# Nanobody mutations against a flavin reductase-like protein

The target is the flavin reductase-like domain-containing protein from Candidatus Altarchaeales.

Target sequence: MEIQNFYKLLAPRPVVLISTIDGNGNSDAAPYSFIMPVSQNPPLIGFSSVNTRKTLKNIRETKEFVVNIPTEEILPDLWKCAQYSGNERNDKISYANLTAEKSGKVNVPRIKECMAWIECRFFFEKEFNDRVLVVGEVVECEGKEGICPLHIGGNKFGISSRRLTV

Starting nanobody, numbered sequentially along the chain: QLQLVETGGGLVKPGGSLRLSCVVSGFTGKYYVLAWVRQAPGKELEWVSSIQVEFDDTYYEDSVKGRFTISTDNAKNTLYLQMSSLKPEDTAVYYCARALRAPSDLSFDHWGQGTQVTVSS

This is the structural model for those sequences.
């Protein structure tokens, strides 16, 4: 295995939709699987973005984002969000047949069809050659506990169906 | 380019009413906050009211609740402030402003030129 492919050994990983707004108030949404909790106190969540993504540009401009926890049922719509990496004009949430709704503590819309929402303010970033680690402080969270869909690779996803107690 | 232009200020007696308007142009998105902010002579800027435009979610400073109503037209390109039961303390220049972050931050990135409201006998 090429050393640059090391991340495939961590598959599957949870997949989320991250919603943002740009400097003109246009929404965007994109899927991410390079995501993890970072700290409980302060409450921090981190994700890694390719350095040219609209998500990153938007967060640098408006300092807010929402981590939307999808259900299995909306995975096709989530994937539709991945197909438009250069969207300049359209409300991408609407384009993917998803519904924007009001967030509790941030101006960035949440995605109604998701099962849970983690509302974030920008906390810190670290830039690498190809990617930026973005860390957000969690200012609101809401939703149902459930099984987050898993990203295997490409357009392939799964869900966990068994629990093991050790 | 973003522009905010206020109109509708004037002189009114205590207990009277005015409606302020703010024409909004150059906005391409819909996920933003519009607000009215006022400045009485010799005083600091005071937030009055705001609306998250897409969701019609409205907020008011305590001293104006029940007297002032913020709204937008159907096209969402005109912001209004309907003011009733006006008091001399409401005398100020009223500004229209925009924010892209939650209203609690009071972080406005664009401002109009203001319109004068004078409440006196």
């Amino acid at each position: 295995m090429e050393i640059q492919n090391f991340y495939k050994l961590l598959a599957p990983r949870p997949v989320v939709l991250i919603s943002t707004i740009d400097g003109n108030g246009n929404s965007d949404a994109a899927p991410y699987s390079f995501i993890m909790p970072v700290s409980q106190n302060p409450p921090l969540i981190g994700f890694s973005s390719v350095n040219t993504r609209k998500t990153l540009k938007n967060i640098r401009e408006t300092k807010e984002f929402v981590v939307n926890i999808p259900t299995e049922e909306i995975l096709p719509d989530l994937w539709k969000c991945a197909q438009y990496s250069g969207n300049e004009r359209n409300d991408k949430i609407s384009y993917a047949n998803l519904t924007a709704e009001k967030s509790g503590k941030v101006n960035v819309p949440r995605i109604k069809e998701c099962m849970a929402w983690i509302e974030c303010r920008f906390f810190f970033e670290k830039e690498f050659n190809d990617r930026v680690l973005v860390v957000g402080e969690v200012v609101e969270c809401e939703g149902k506990e459930g099984i987050c869909p898993l990203h295997i690779g490409g357009n392939k996803f799964g869900i966990s169906s068994r629990r093991l107690t050790v | 380019q973003l522009q905010l232009v206020e109109t509708g200020g004037g002189l009114v007696k205590p207990g009277g009413s005015l409606r302020l308007s703010c024409v909004v142009s150059g906005f391409t998105g819909k996920y933003y906050v519009l607000a009215w902010v006022r400045q009485a002579p010799g005083k600091e800027l005071e937030w009055v009211s705001s609306i998250q435009v897409e969701f019609d979610d409205t907020y008011y400073e305590d001293s104006v609740k029940g007297r002032f109503t913020i709204s937008t037209d159907n096209a969402k390109n005109t912001l209004y402030l309907q003011m009733s039961s006006l008091k001399p303390e409401d005398t100020a220049v009223y500004y229209c402003a925009r924010a892209l972050r939650a209203p609690s931050d009071l972080s406005f990135d664009h401002w109009g030129q203001g319109t004068q409201v004078t409440v006196s006998s």

All structures, and the effect of each mutation on binding, are computed rather than measured.

Round 1. The starting nanobody, the first reference, receives Y31F, Y32P and F55A. In CDR1, Y31 rests on target I21, G25, S27, A100 and P109, and Y32 grazes target N107. F55 in CDR2 covers target A100, E101 and K102. The predicted outcome is a large loss of binding. No reliable pose emerges; removing aromatic surface or constraining CDR1 with proline may be responsible.

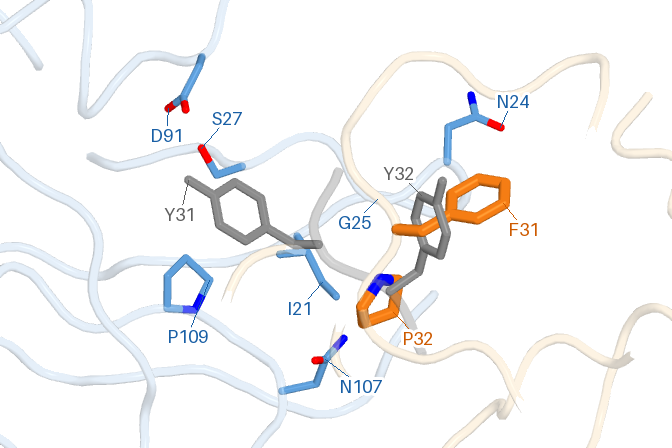
Y31F and Y32P, overlaid on the reference pose near target I21, N107 and P109, with old side chains gray, new ones orange and target residues blue. Only one of the repeated predictions is pictured each time, with dashes for its possible hydrogen bonds; the description keeps to bonds found in a majority of the models.

Round 2. K30H, Y31L and D57E alter two CDR1 residues that hydrogen-bond to the backbone of target G25, and a CDR2 salt bridge to target K102. As a result, much predicted affinity is lost. The variant cannot be placed confidently. Leucine may fit the tyrosine's broad site poorly, although its effect is not isolated.

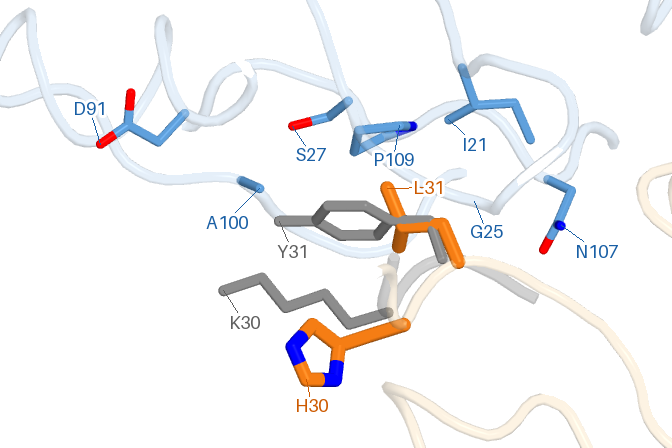
Y31L and K30H near target I21, G25 and D91.

Round 3. Y32Q replaces the ring grazing target N107, and A102G trims a CDR3 residue touching target V106. When both are introduced, the modelled complex is tighter, and it becomes the reference. Q32 hydrogen-bonds to the backbone of target N24, G102 keeps its backbone bond to target E64, and binder P103 and S104 engage target K105. Bonds from binder T28 and R98 disappear. Glycine may let CDR3 settle closer to the target.

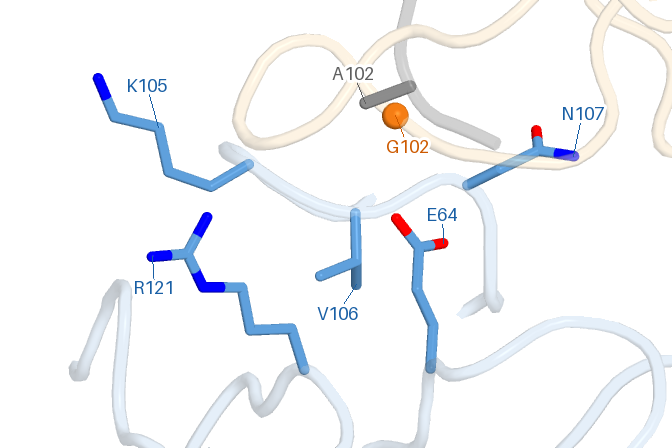
A102G near target E64, K105 and V106.

Round 4. V33I changes a CDR1 residue lying against target N107, while P103R and S104H replace CDR3 residues contacting target K105. Relative to the reference, the variant is predicted to bind better, and it is carried forward. I33 still meets target N107, and H104 has no steady contact. R103 hydrogen-bonds to the backbone of target S103 and G104, which may outweigh the nearby positive charge of target K102.

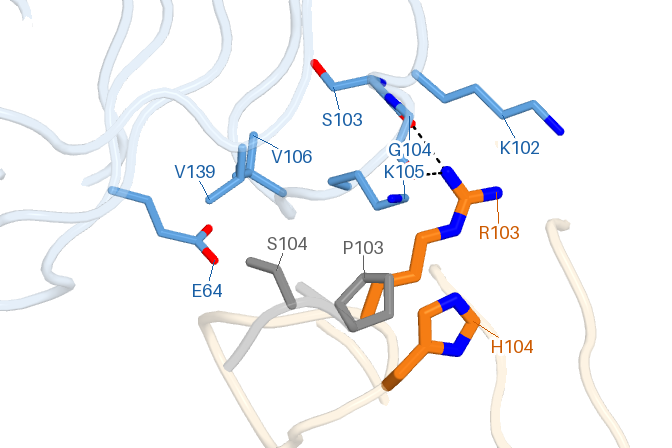
P103R and S104H near target K102, S103, G104 and K105.

Round 5. F27R, G29T and Y31M all fall in CDR1, where F27 leans on target N24, G29 bonds to that residue's backbone, and Y31 covers the patch around target I21. Applied together, they yield a far looser predicted binder. No dependable pose is found, but the loop plausibly needs its aromatic rings, its glycine, or both.

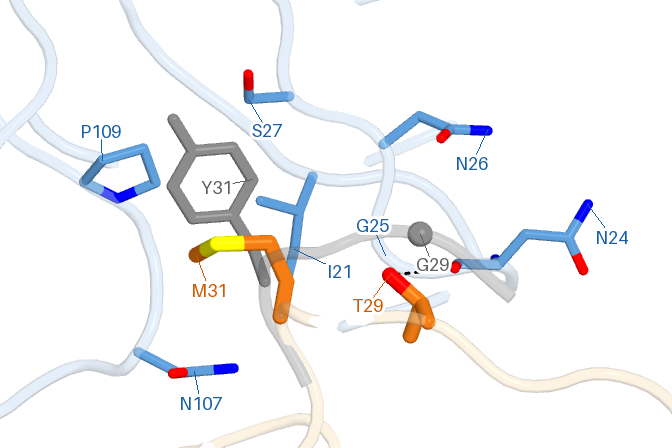
Y31M and G29T near target I21, N24 and P109.

Round 6. G102A restores a methyl group where the binder backbone bonds to target E64, and S107I changes a CDR3 residue with no steady contact. The outcome for predicted binding is a decline. A102 touches target V106 again, but packing is lost between R103 and target K105, Y31 and target A100, and L100 and target N24. As in round 3, glycine seems to seat the loop better, though neither round tests it alone.

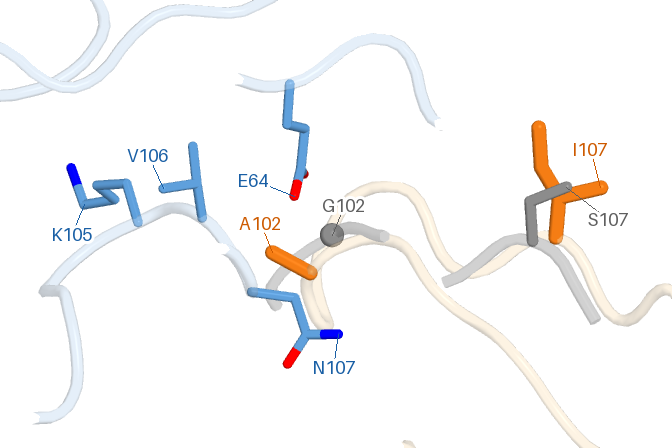
G102A and S107I, with target E64, K105 and V106.

Round 7. F27A removes the ring against target N24, and R103D reverses the charge of the residue bonded to the backbone of target S103 and G104. The computed outcome is a large loss of binding. The pose is uncertain. Aspartate cannot donate arginine's side-chain hydrogen bonds, a possible cause alongside the missing ring.

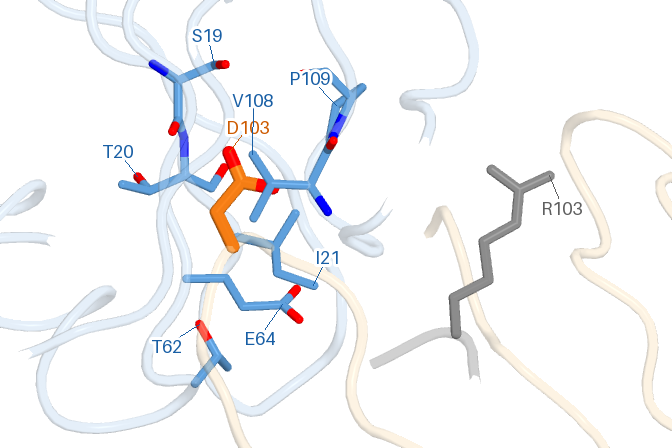
R103D, overlaid on the reference pose, with target I21, T62 and E64.

Round 8. G29N and K30R change the residues paired with the backbone of target N24 and G25; K30 also forms a salt bridge with target D91. As a result, predicted affinity falls sharply. R30 keeps the salt bridge, but both backbone bonds vanish. The pairing may require a conformation that glycine adopts most easily.

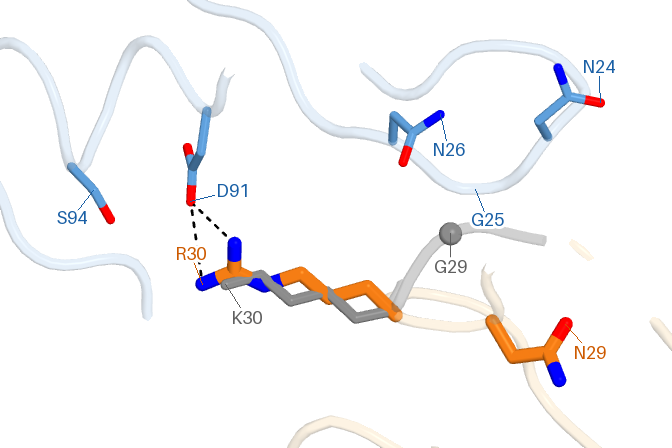
G29N and K30R near target N24, G25 and D91.

Round 9. F27Q and G29T replace two CDR1 residues that contact target N24. When they are introduced, the modelled complex is much weaker. Q27 gains a hydrogen bond to target N24, and T29 lies against target N24 and G25, yet binder positions 29 and 30 again lose their backbone bonds. The new contacts appear to be poor substitutes.

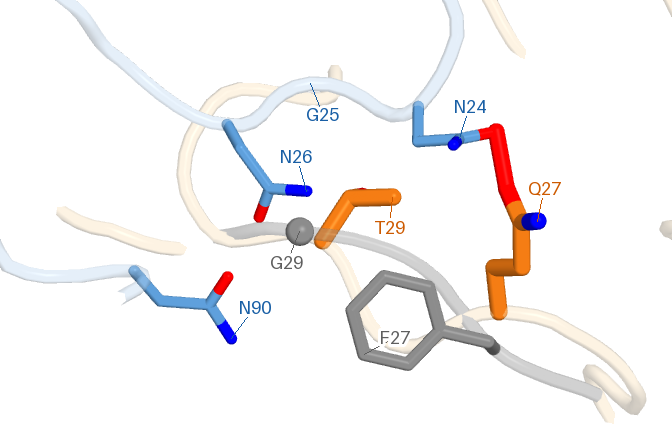
G29T and F27Q near target N24, G25 and N26.

Round 10. Q52G removes a CDR2 side chain hydrogen-bonded to target N107, and L106P changes a CDR3 residue without a lasting contact. Relative to the reference, the variant is expected to bind better, and it takes over that role. Neither new residue holds the target, and binder D57 loses its salt bridge. However, R103 now lies against target K102 and bonds to the backbone of target K105 and N107. Glycine may make room for it, or proline may shape CDR3.

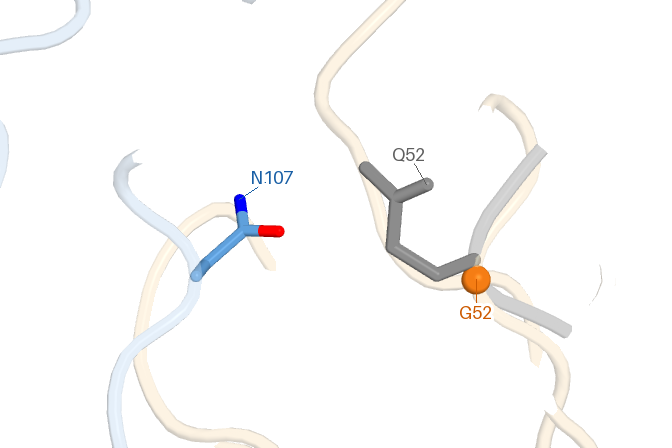
Q52G beside target N107.

Round 11. K30I, Y31A and L100Y affect, respectively, the salt bridge to target D91, the ring on target I21 and P109, and CDR3 packing against target G23 and T62. Applied to this nanobody, they yield a much looser predicted binder. No trustworthy pose results. Lost charge, lost aromatic surface and crowding at binder position 100 could each contribute.

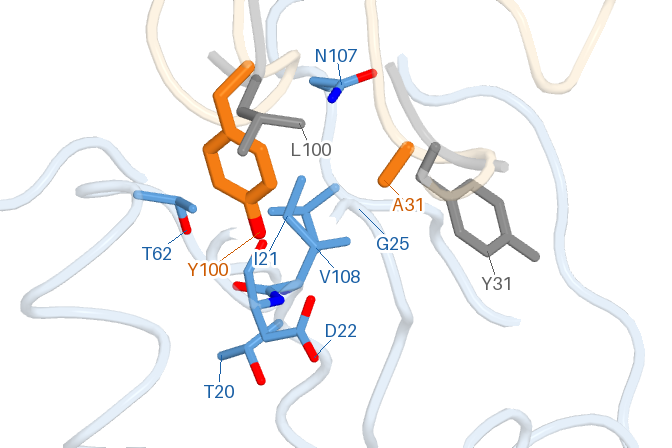
Y31A and L100Y, overlaid on the reference pose near target I21, G25 and T62.

Round 12. G29Y and G102H put rings on the glycines whose backbones bond to target N24 and E64. The outcome for predicted binding is a steep decline. The variant has no well-defined placement, perhaps because one or both sites cannot accommodate bulk without rearranging.

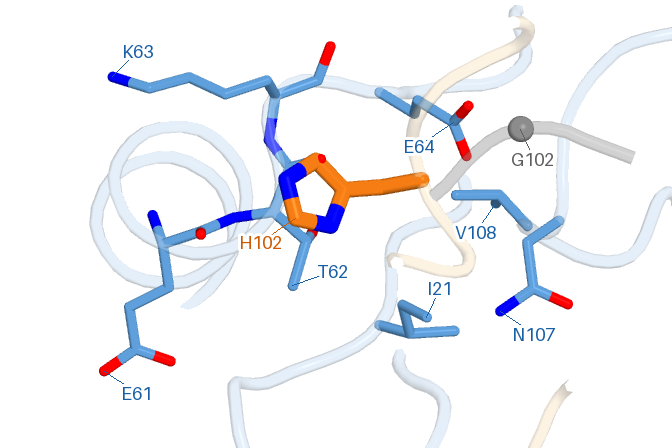
G102H, overlaid on the reference pose near target T62, K63 and E64.

Round 13. R101L and H104G alter CDR3, where R101 lies along target K63 and E64, and H104 now bonds to the backbone of target G104. The predicted outcome is a large loss of binding. L101 touches only target E64, the new glycine has no steady partner, and binder D105 loses its salt bridge to target R121. Long polar side chains may suit this charged surface better.

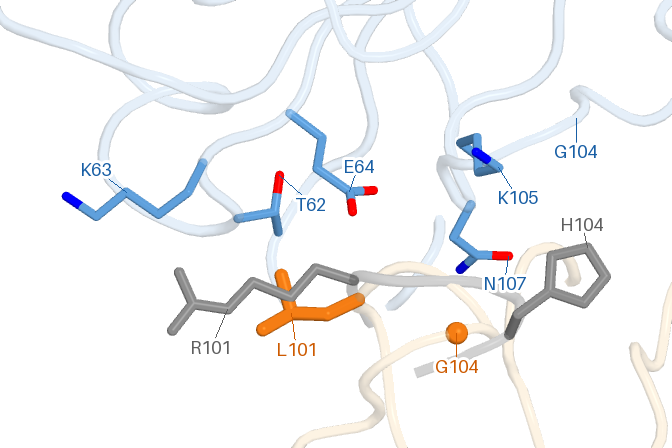
R101L and H104G near target K63, E64 and G104.

Round 14. R98Q, G102F and R103L change a residue skimming target G23, the glycine bonded to target E64, and the arginine spanning target K102 to N107. As a result, computed affinity drops greatly. F102 presses against target K105, V106 and N107, but Q98 and L103 make no stable contact, and binder H104 and D105 lose their bonds. Hydrophobic packing apparently cannot replace this polar network.

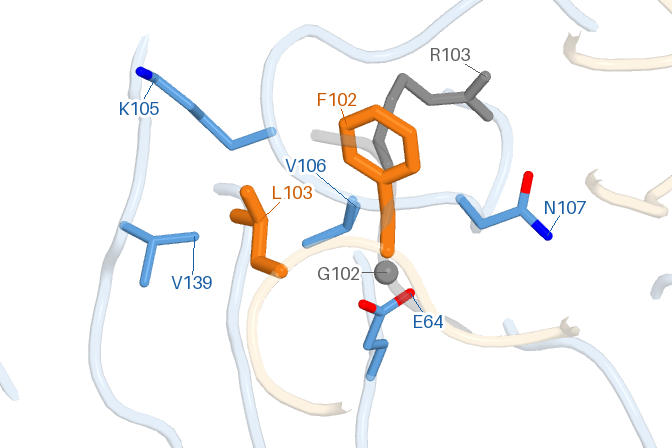
R103L and G102F near target E64, K105 and N107, with the reference overlaid on the new pose.

Round 15. Y31I replaces the ring on target I21 and P109, and R101N shortens the side chain along target K63 and E64. When both are introduced, the predicted complex is far weaker. Without a credible pose, contacts cannot explain the result, though both replacements offer less packing surface.

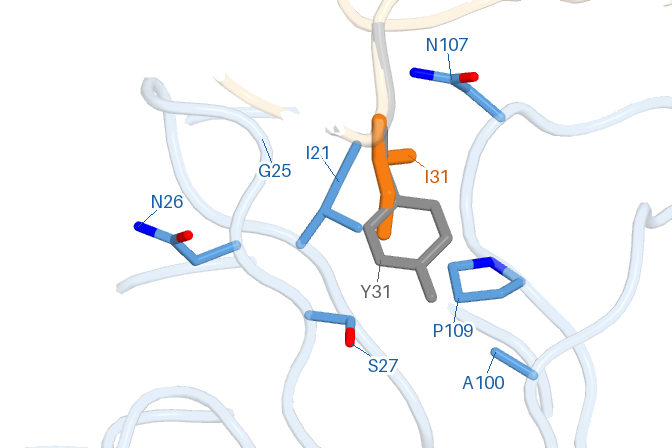
Y31I near target I21, S27 and P109.

The best design comes from round 10 and carries Y32Q, V33I, Q52G, A102G, P103R, S104H and L106P. It has a confidently modelled interface and is predicted to bind far better than the starting nanobody.

Final sequence: QLQLVETGGGLVKPGGSLRLSCVVSGFTGKYQILAWVRQAPGKELEWVSSIGVEFDDTYYEDSVKGRFTISTDNAKNTLYLQMSSLKPEDTAVYYCARALRGRHDPSFDHWGQGTQVTVSS

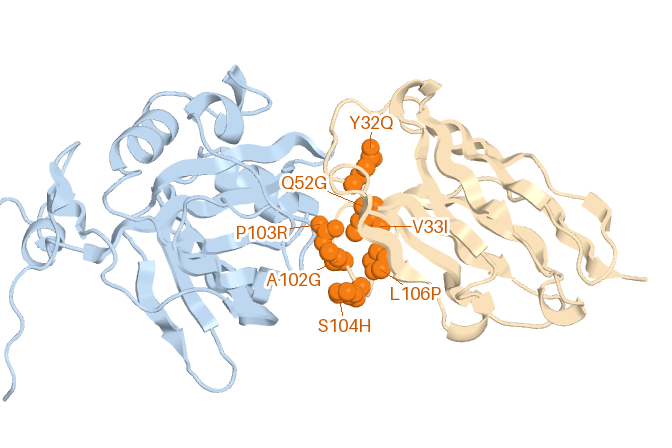
The final complex, with the target pale blue, the binder pale orange and side chains that differ from the start as orange spheres.

In CDR1, the predictions favor G29 and K30 paired with the backbone of target N24 and G25, and Y31 on the patch around target I21 and P109. In CDR2, they favor a design with aromatic F55 against target A100 to K102, and glycine at 52 combined with proline at 106 in CDR3.

Elsewhere in CDR3, they favor leucine at 100, a long polar side chain at 101, glycine at 102, and arginine at 103 to donate hydrogen bonds to the target backbone. Binder H104 and D105 extend this network to target G104 and R121. Because mutations always come in groups, these preferences remain inferences. The predictions argue against replacing binder Y31, enlarging G29 or G102, making position 103 acidic or hydrophobic, and trading backbone hydrogen bonds for side-chain packing.